Mutational analysis of a minibinder against a Burkholderiales lytic transglycosylase

The site on this Burkholderiales lytic transglycosylase mixes aromatic and aliphatic side chains with basic residues and stretches of loop backbone. A binder has to cover the nonpolar surface while finding partners for the polar groups it shields from water. All structures and outcomes here are computational predictions that have not been tested experimentally.

Target sequence: MVAGFALLPAVASASCWEEAAQRYGIDPLLLKAIAWQESRGWTGAIGPKLPDGNQALGLMQINTIHLPALAKFGIRREDLFDACINQKVGAWILADCMRRFGQIWRAVGCYYAGPGSKNFSAQEKYVSGVRRYYEGYRCKSSPKGCACEGS

Starting binder, 88 residues: MSLLDGLSPEEIAEAAAELREQLKRFEEGGEETEPFDEDEEFSEEAGEAQNRIFDRLTAGFSEEEKERVREAISRRPSALSEALRRFQ

Co-folded model of the target and the binder:
């Protein structure tokens, strides 16, 4: 039965964060925390040019190195300034990192540095920031207050 | 409260002109980057407000000009609120 997936207004109240996160089984608050870390929620963000000529674009700072793969889905460079498209692409990248490393915080480090990076100290700094924002989001979203101790 | 609340279309147009002047100064003066405040509390609403301000002020801009503004704001996030300052 697939009646729940076709042409449904039932997700009209769901944000693009929730849609992107649900597709990959990711907590939408984690995607929001990454976006805050990356751009402070600024959909027009343009990162500095890297030595290879690539740069990070938009809300979740999608590296333009992904554009050849994204072209297969009809996603162009200028589309990365669309918040909803950017959120879905960011979730897709994080999901690939999750498949590679099997642990969410290592996947977040992979999101930052790419799957082949050996710069573990920079990854740990990035992860620490995202984790702090994520736990803050969870505490604000909880009606019972801060029971947000990590294990 | 939105920084755009209570502004007339003429005041929006004046703020857009100020943003264009800030873009010119940015491009003439070189690239200064404002660092994010690492201790600033995150706010989903603040990000959404900033995005709305960008959209309103640049509605009449070409895509090329919007790209240049995106780059300038990415180096200096306070530029949007500064464009609105004289109406406060």
């Amino acid at each position: 039965m697939v009646a729940g997936f076709a042409l449904l207004p039932a997700v009209a109240s769901a944000s693009c964060w929730e849609e992107a996160a649900q597709r990959y089984g990711i907590d939408p608050l984690l995607l929001k925390a990454i976006a805050w870390q990356e751009s402070r929620g600024w959909t027009g963000a343009i990162g500095p040019k890297l030595p290879d000529g690539n740069q990070a674009l938009g809300l979740m700072q999608i590296n333009t190195i992904h554009l050849p793969a994204l072209a297969k889905f009809g996603i162009r460079r200028e589309d990365l300034f669309d918040a909803c498209i950017n959120q879905k692409v960011g979730a897709w990248i994080l999901a690939d990192c999750m498949r590679r490393f099997g642990q969410i915080w290592r996947a977040v480090g992979c999101y930052y540095a790419g799957p082949g990076s050996k710069n573990f100290s920079a990854q740990e700094k990035y992860v620490s920031g995202v984790r702090r924002y994520y736990e803050g989001y969870r505490c604000k979203s909880s009606p019972k207050g801060c029971a947000c101790e990590g294990s | 409260m939105s920084l755009l609340d209570g502004l007339s279309p003429e005041e929006i147009a004046e703020a857009a002109a100020e943003l264009r002047e800030q873009l010119k100064r940015f491009e003439e003066g070189g690239e200064e980057t404002e660092p994010f405040d690492e201790d600033e509390e995150f706010s989903e609403e603040a990000g959404e407000a900033q995005n709305r301000i960008f959209d309103r002020l640049t509605a009449g801009f070409s895509e090329e000009e919007k790209e240049r503004v995106r780059e300038a704001i990415s180096r200096r996030p306070s530029a949007l609120s500064e464009a609105l300052r004289r109406f406060q």

In the starting model, a binder loop carrying F36, F42 and E44 lies against target K32, W36, R40 and Y137. Binder helices 2 and 3 meet the target loop containing W42 and I46. Mutations always refer to the binder, and each mutant is built on and compared with the reference, the best design up to that point.

Taken as a set, E67D/R70K/E71S appears to disfavor binding strongly, and no reliable pose emerges. In helix 3 of the reference, E67 pairs with target R77, R70 lies against target W42, G44, I46 and F81, and E71 grazes target I46. The charges at 67 and 70 are preserved, so shorter reach or loss of the flat guanidinium group may be responsible.

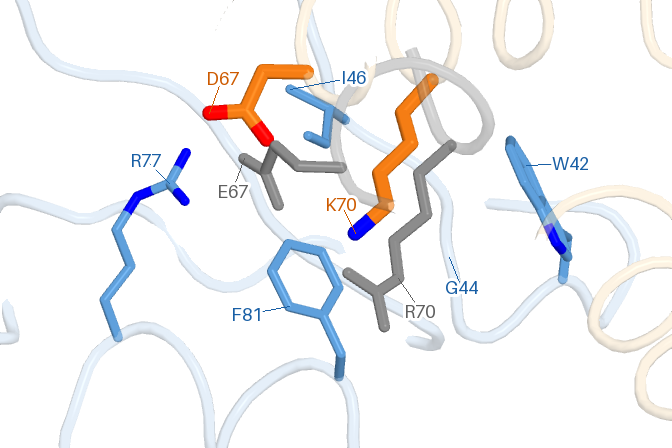
R70K and E67D near target W42, I46, R77 and F81, with old side chains gray, new ones orange and target residues blue. Each close-up shows one of several predicted models, with close polar atoms joined by dashes; the description keeps to bonds found in a majority of the models.

If we introduce F54T/S74R/R75Q, the prediction is much looser binding, with no dependable placement. F54 covers target W42, S74 hydrogen-bonds to that residue, and S74 and R75 both bond to the target I46 backbone. Threonine offers little cover for an indole ring, and arginine may be hard to accommodate in place of a small serine.

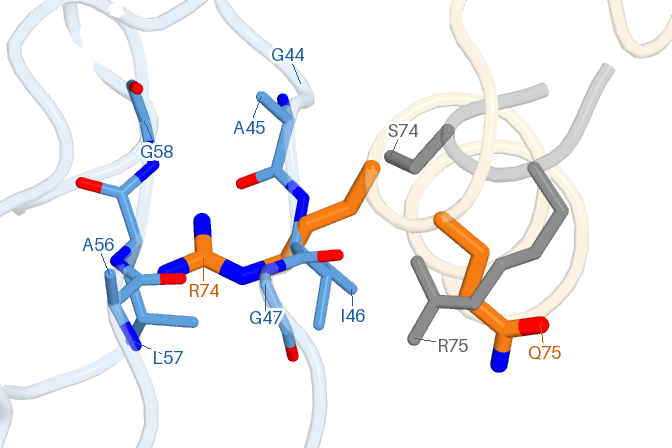
S74R and R75Q overlaid on the reference pose, near target G44, A45, I46 and G47.

After N51Q/S74M, the binder is expected to hold the target far more loosely than the reference does, and its position is uncertain. N51 in helix 2 hydrogen-bonds to target T43 and to the backbone of target G41 and T43. Lengthening it while removing the S74 hydroxyl may disturb the polar attachments of both helices to this loop.

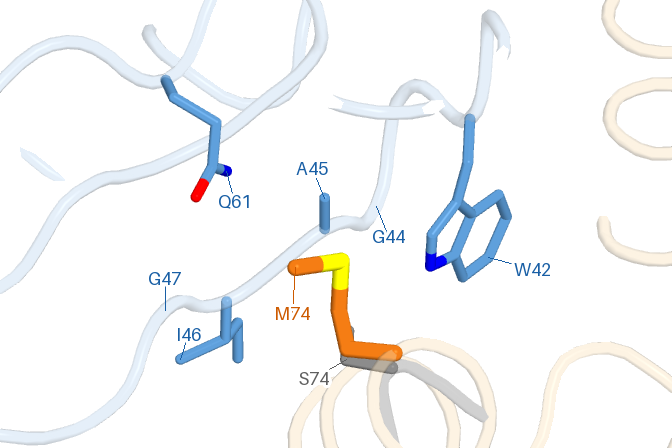
S74M overlaid on the reference pose, near target W42, A45, I46 and Q61.

E44Q/R70P makes the binder a much poorer predicted partner, again without a reliable pose. Glutamine lacks the charge that pairs E44 with target K32. Proline removes the long R70 side chain and probably distorts helix 3, since it has no backbone NH to donate.

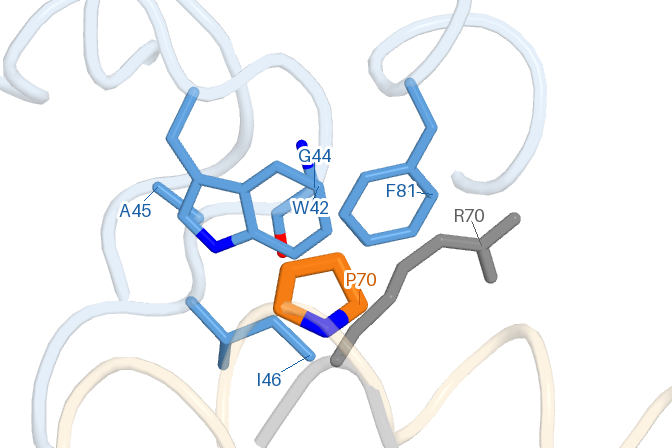
R70P overlaid on the reference pose, near target W42, G44, I46 and F81.

The F42P/S74M mutant is computed to be strongly stabilizing for binding and becomes the reference. F42 touched target W36, G136 and Y137, whereas P42 sits against target W36, Y133 and Y137. Proline suits aromatic faces and may also stiffen the loop. M74 trades the serine's hydrogen bonds for nonpolar contact with target W42, A45 and I46.

Nearby, binder E41 gains a salt bridge to target K140, binder A46 meets target W36, and N51 exchanges its backbone bonds for one to target W42. S74M also occurred in an unfavorable pair, so its effect may depend on the accompanying mutation.

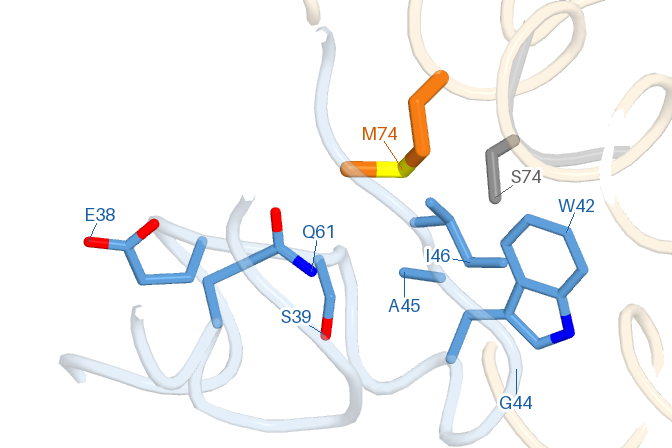
S74M beside target S39, W42, A45 and I46.

Taken together, D39E/E40K/A46S appears to disfavor binding, and the pose changes. Loop residue 39 moves from the edge of target R132 to target K140. K40 still touches target W36 but loses the glutamate's salt bridge to target R40, and S46 in helix 2 gives up the alanine's contact with target W36. Charge reversal beside an arginine is a plausible cause.

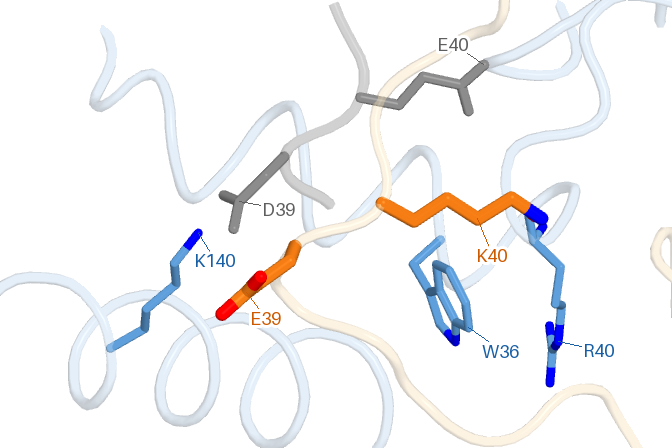
E40K and D39E near target W36, R40 and K140, with the reference binder overlaid on the new pose.

With P42W/N51H, we see much looser predicted binding and no trustworthy pose. Tryptophan is probably too large for the place proline occupies among target W36, Y133 and Y137. The rigid histidine ring may not reproduce the hydrogen bonds from N51 to target W42 and T43.

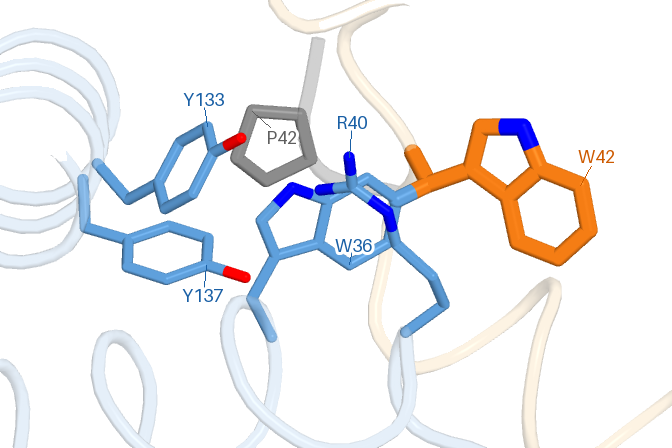
P42W near target W36, R40, Y133 and Y137.

After E67K/R70W, the modelled hold on the target is far weaker, in a different pose. K67 loses the salt bridge to target R77 and touches target L50 instead. W70 leaves target W42 and G44 to lie along target A45 to P48 and Q61. Repulsion from R77 and the added bulk could each displace helix 3.

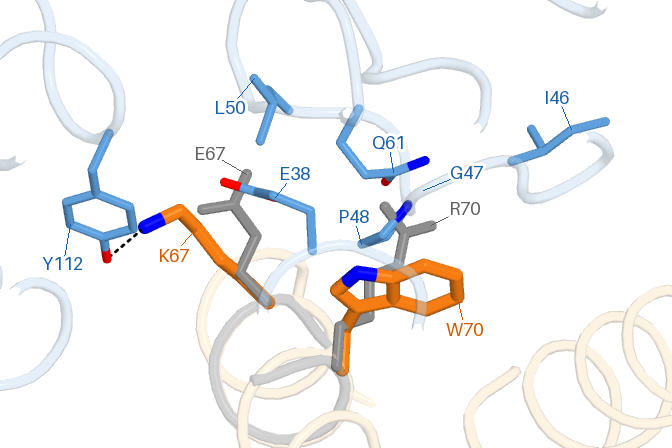
R70W and E67K near target I46, P48, L50 and Q61, with the reference binder overlaid on the new pose.

P42F/Q50L is predicted to make the binder bind much worse. L50 in helix 2 touches target W42 just as glutamine did. The restored phenylalanine, however, leaves target Y133 and Y137 for target W17, K32, A35 and G41, while staying on W36. Backbone hydrogen bonds from binder D37 to target R40 and from binder E38 to target Y133 disappear, suggesting that proline helps keep the loop in register.

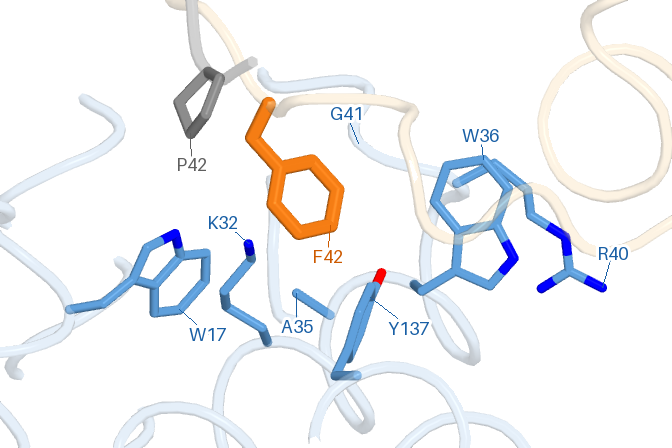
P42F near target W17, K32, W36 and Y137, with the reference binder overlaid on the new pose.

The Q50K/N51Q mutant is computed to be stabilizing for binding and becomes the reference. K50 retains the contact with target W42. Q51 keeps its packing and hydrogen bond there and exchanges the bond to target T43 for one to the target G44 backbone, which its extra methylene may bring within reach. N51Q and S74M were unfavorable together in the starting design, so the context, now including P42 and K50, seems to matter.

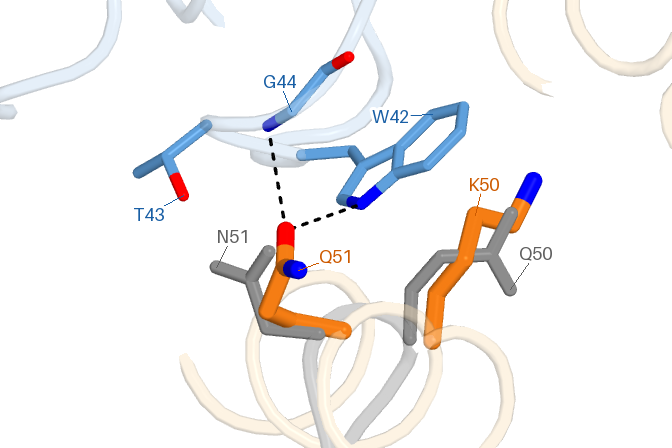
N51Q and Q50K beside target W42, T43 and G44.

As a group, E38D/E44D/A72F appears to favor binding, and this mutant is the new reference. D38 retains backbone hydrogen bonds to target R132 and Y133 but loses the salt bridge to target K125, while D44 still pairs with target K32. Position 72 in helix 3 makes no persistent target contact before or after, and binder F36 leaves target S39. The contacts do not explain the gain.

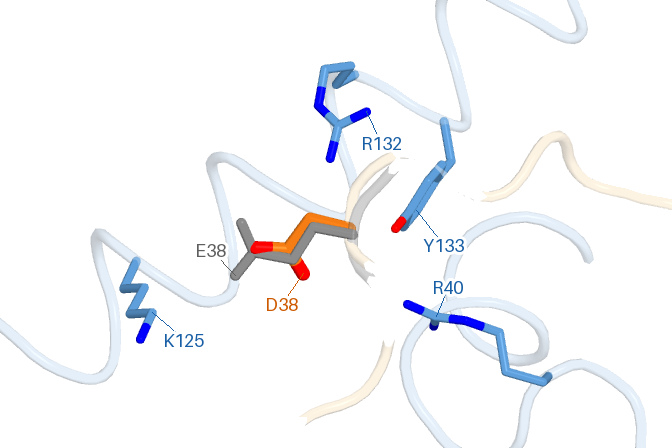
E38D near target R40, K125, R132 and Y133.

If we introduce D37F/E71F, the expected result is much looser binding. F37 rests on target R40 without the former backbone hydrogen bond, and D38 loses its bonds to target R132 and Y133. In the reference, E71 touches target I46, pairs with target K49 and hydrogen-bonds to target Q55. F71 contacts target G47 and P48 instead, which apparently cannot compensate for the polar losses.

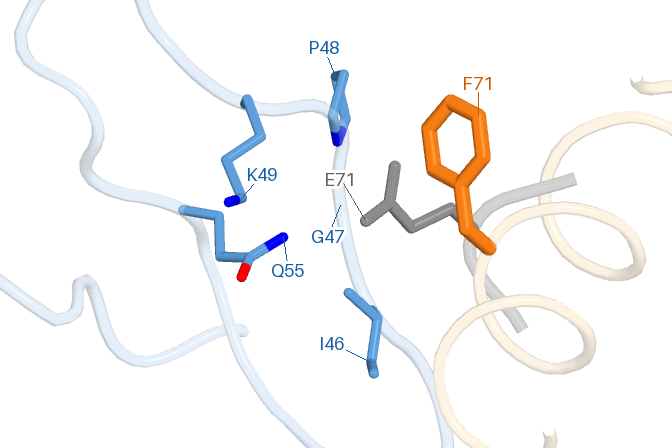
E71F near target I46, P48, K49 and Q55.

After D38E/D44E/M74S, the binder is predicted to hold on more loosely than the reference does. Both restored glutamates keep the contacts of the aspartates. S74 bonds to the target I46 backbone but abandons the methionine's packing on target S39, W42 and A45, and Q51 loses its bond to target G44. The clearest structural loss is thus around position 74.

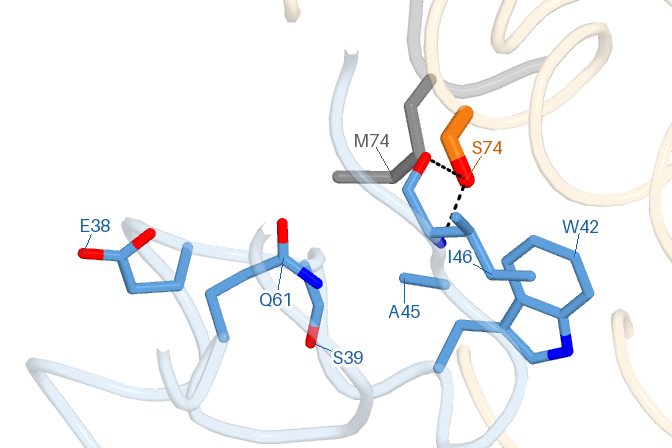
M74S near target S39, W42, A45 and I46.

D38E/E67D/M74S lowers the predicted affinity. E38 keeps the backbone bonds, and D67 still touches target I46 and pairs with target R77, so the shorter acid can reach. S74 again replaces packing with a backbone bond, while Q51 loses target G44 and E71 loses target Q55. The recurring pattern supports methionine at 74, although both mutants also contain D38E.

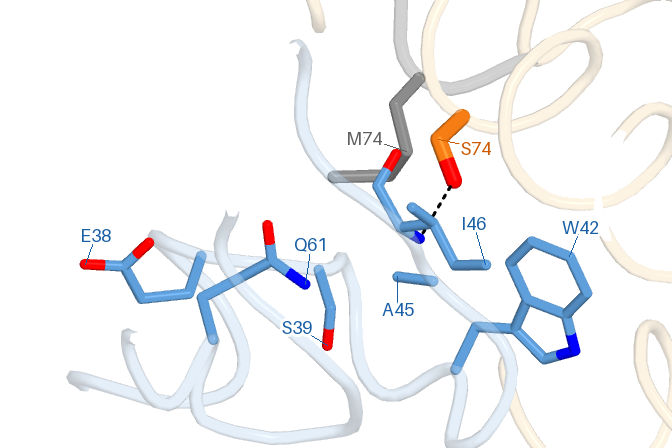
M74S with target S39, W42, A45, I46 and Q61.

The S43V/E48V/E71F mutant is computed to be strongly destabilizing for binding. Loop position 43 only brushes target W36 with either side chain, and position 48 in helix 2 has no lasting contact. F71 again shifts to target G47 and P48, forfeiting the polar links to target K49 and Q55, and Q51 loses its bond to target G44. E71F is the likeliest cause, though it is never tested alone.

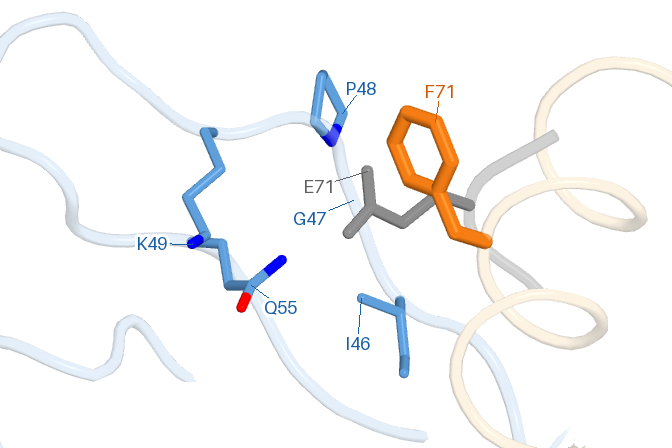
E71F with target I46, G47, P48, K49 and Q55.

In combination, E41Y/G47N/R75V appears to disfavor binding strongly and shifts the pose. Y41 gives up the salt bridge to target K140, which binder D39 takes over, and settles against target W17, K32, W36 and G41. N47 in helix 2 adds bonds to the target G41 and T43 backbone that glycine did not make, while V75 loses the arginine's contact with target P48. The backbone bonds of D37 and D38 vanish. As with P42F, an aromatic residue near target W17 accompanies a loop out of register.

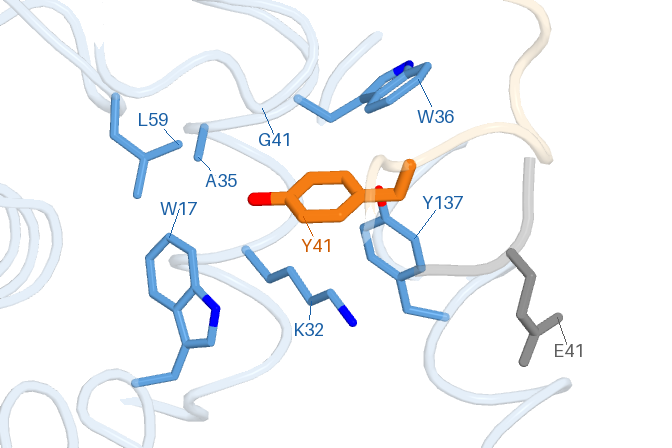
E41Y near target W17, K32, W36 and G41, with the reference binder overlaid on the new pose.

With F36D/Q51F, we see far looser predicted binding and no reliable pose. Aspartate removes the loop's aromatic contact with target R40, despite offering a complementary charge. Phenylalanine at 51 adds bulk and cannot form the glutamine's hydrogen bonds to target W42 and G44. Either change could account for the result.

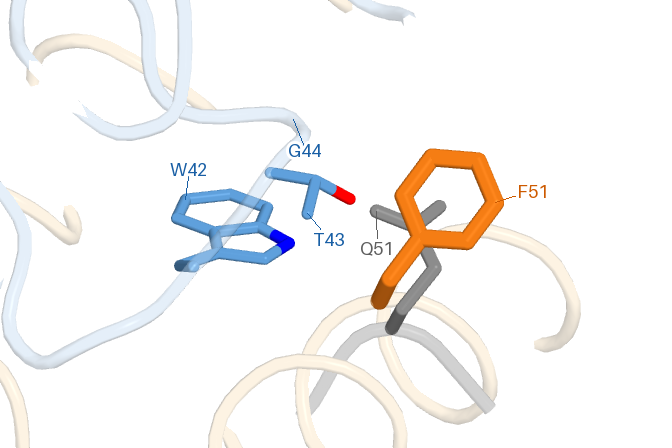
Q51F beside target W42, T43 and G44.

After D37E/D38G, the modelled hold is looser than that of the reference. The backbone bonds to target R40, R132 and Y133 all persist, and binder S43 gains contact with target W36, so the contacts offer no clear explanation. Glycine may make the loop more costly to order, and it removes a negative charge from a basic neighborhood.

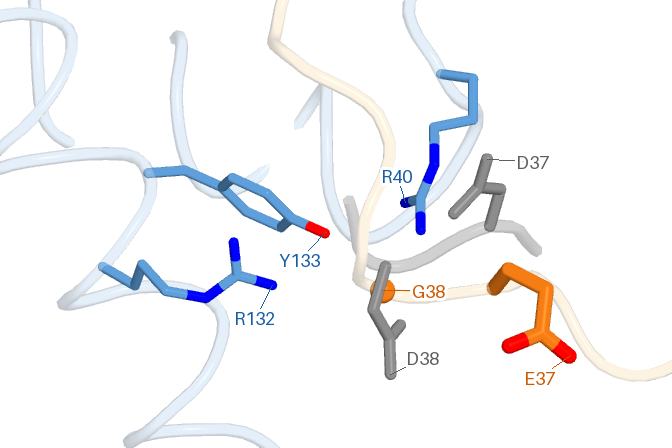
D38G and D37E near target R40, R132 and Y133.

The best design overall carries E38D/F42P/E44D/Q50K/N51Q/A72F/S74M. It is predicted to bind far better than the starting design, with a confidently modelled interface.

Final sequence: MSLLDGLSPEEIAEAAAELREQLKRFEEGGEETEPFDDDEEPSDEAGEAKQRIFDRLTAGFSEEEKERVREFIMRRPSALSEALRRFQ

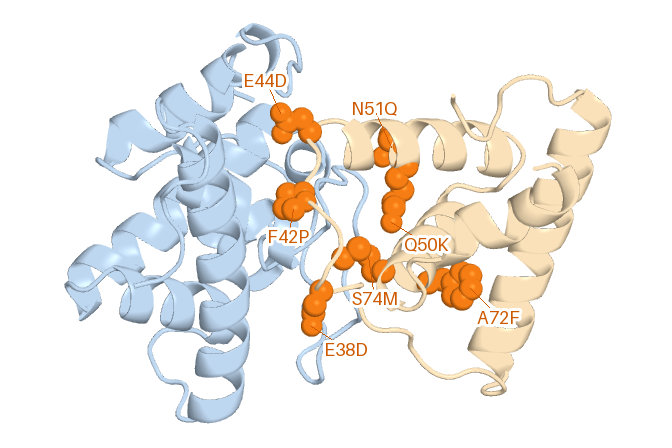
The final complex, with the target pale blue, the binder pale orange and side chains that differ from the start as orange spheres.

The predictions favor a binder that encloses target W42 with K50, Q51, F54, R70, I73 and M74. Position 51 appears to need an amide able to hydrogen-bond to the target loop, 70 an arginine that spans target W42, I46 and F81, and 74 a flexible nonpolar side chain. On the other side of the site, the favored arrangement is a compact proline at 42 against target W36, Y133 and Y137, with A46 on target W36, F36 on target R40, and the backbone of D37 and D38 bonded to target R40, R132 and Y133.

Around these contacts the models favor acids, with binder E40, E41, D44, E67 and E71 facing target R40, K140, K32, R77 and K49, respectively. They disfavor charge reversal at 40 or 67, aromatic residues at 37, 41, 42, 51, 70 or 71, proline within helix 3 and glycine at 38. Because every mutant combines several mutations, these preferences for individual positions remain inferences.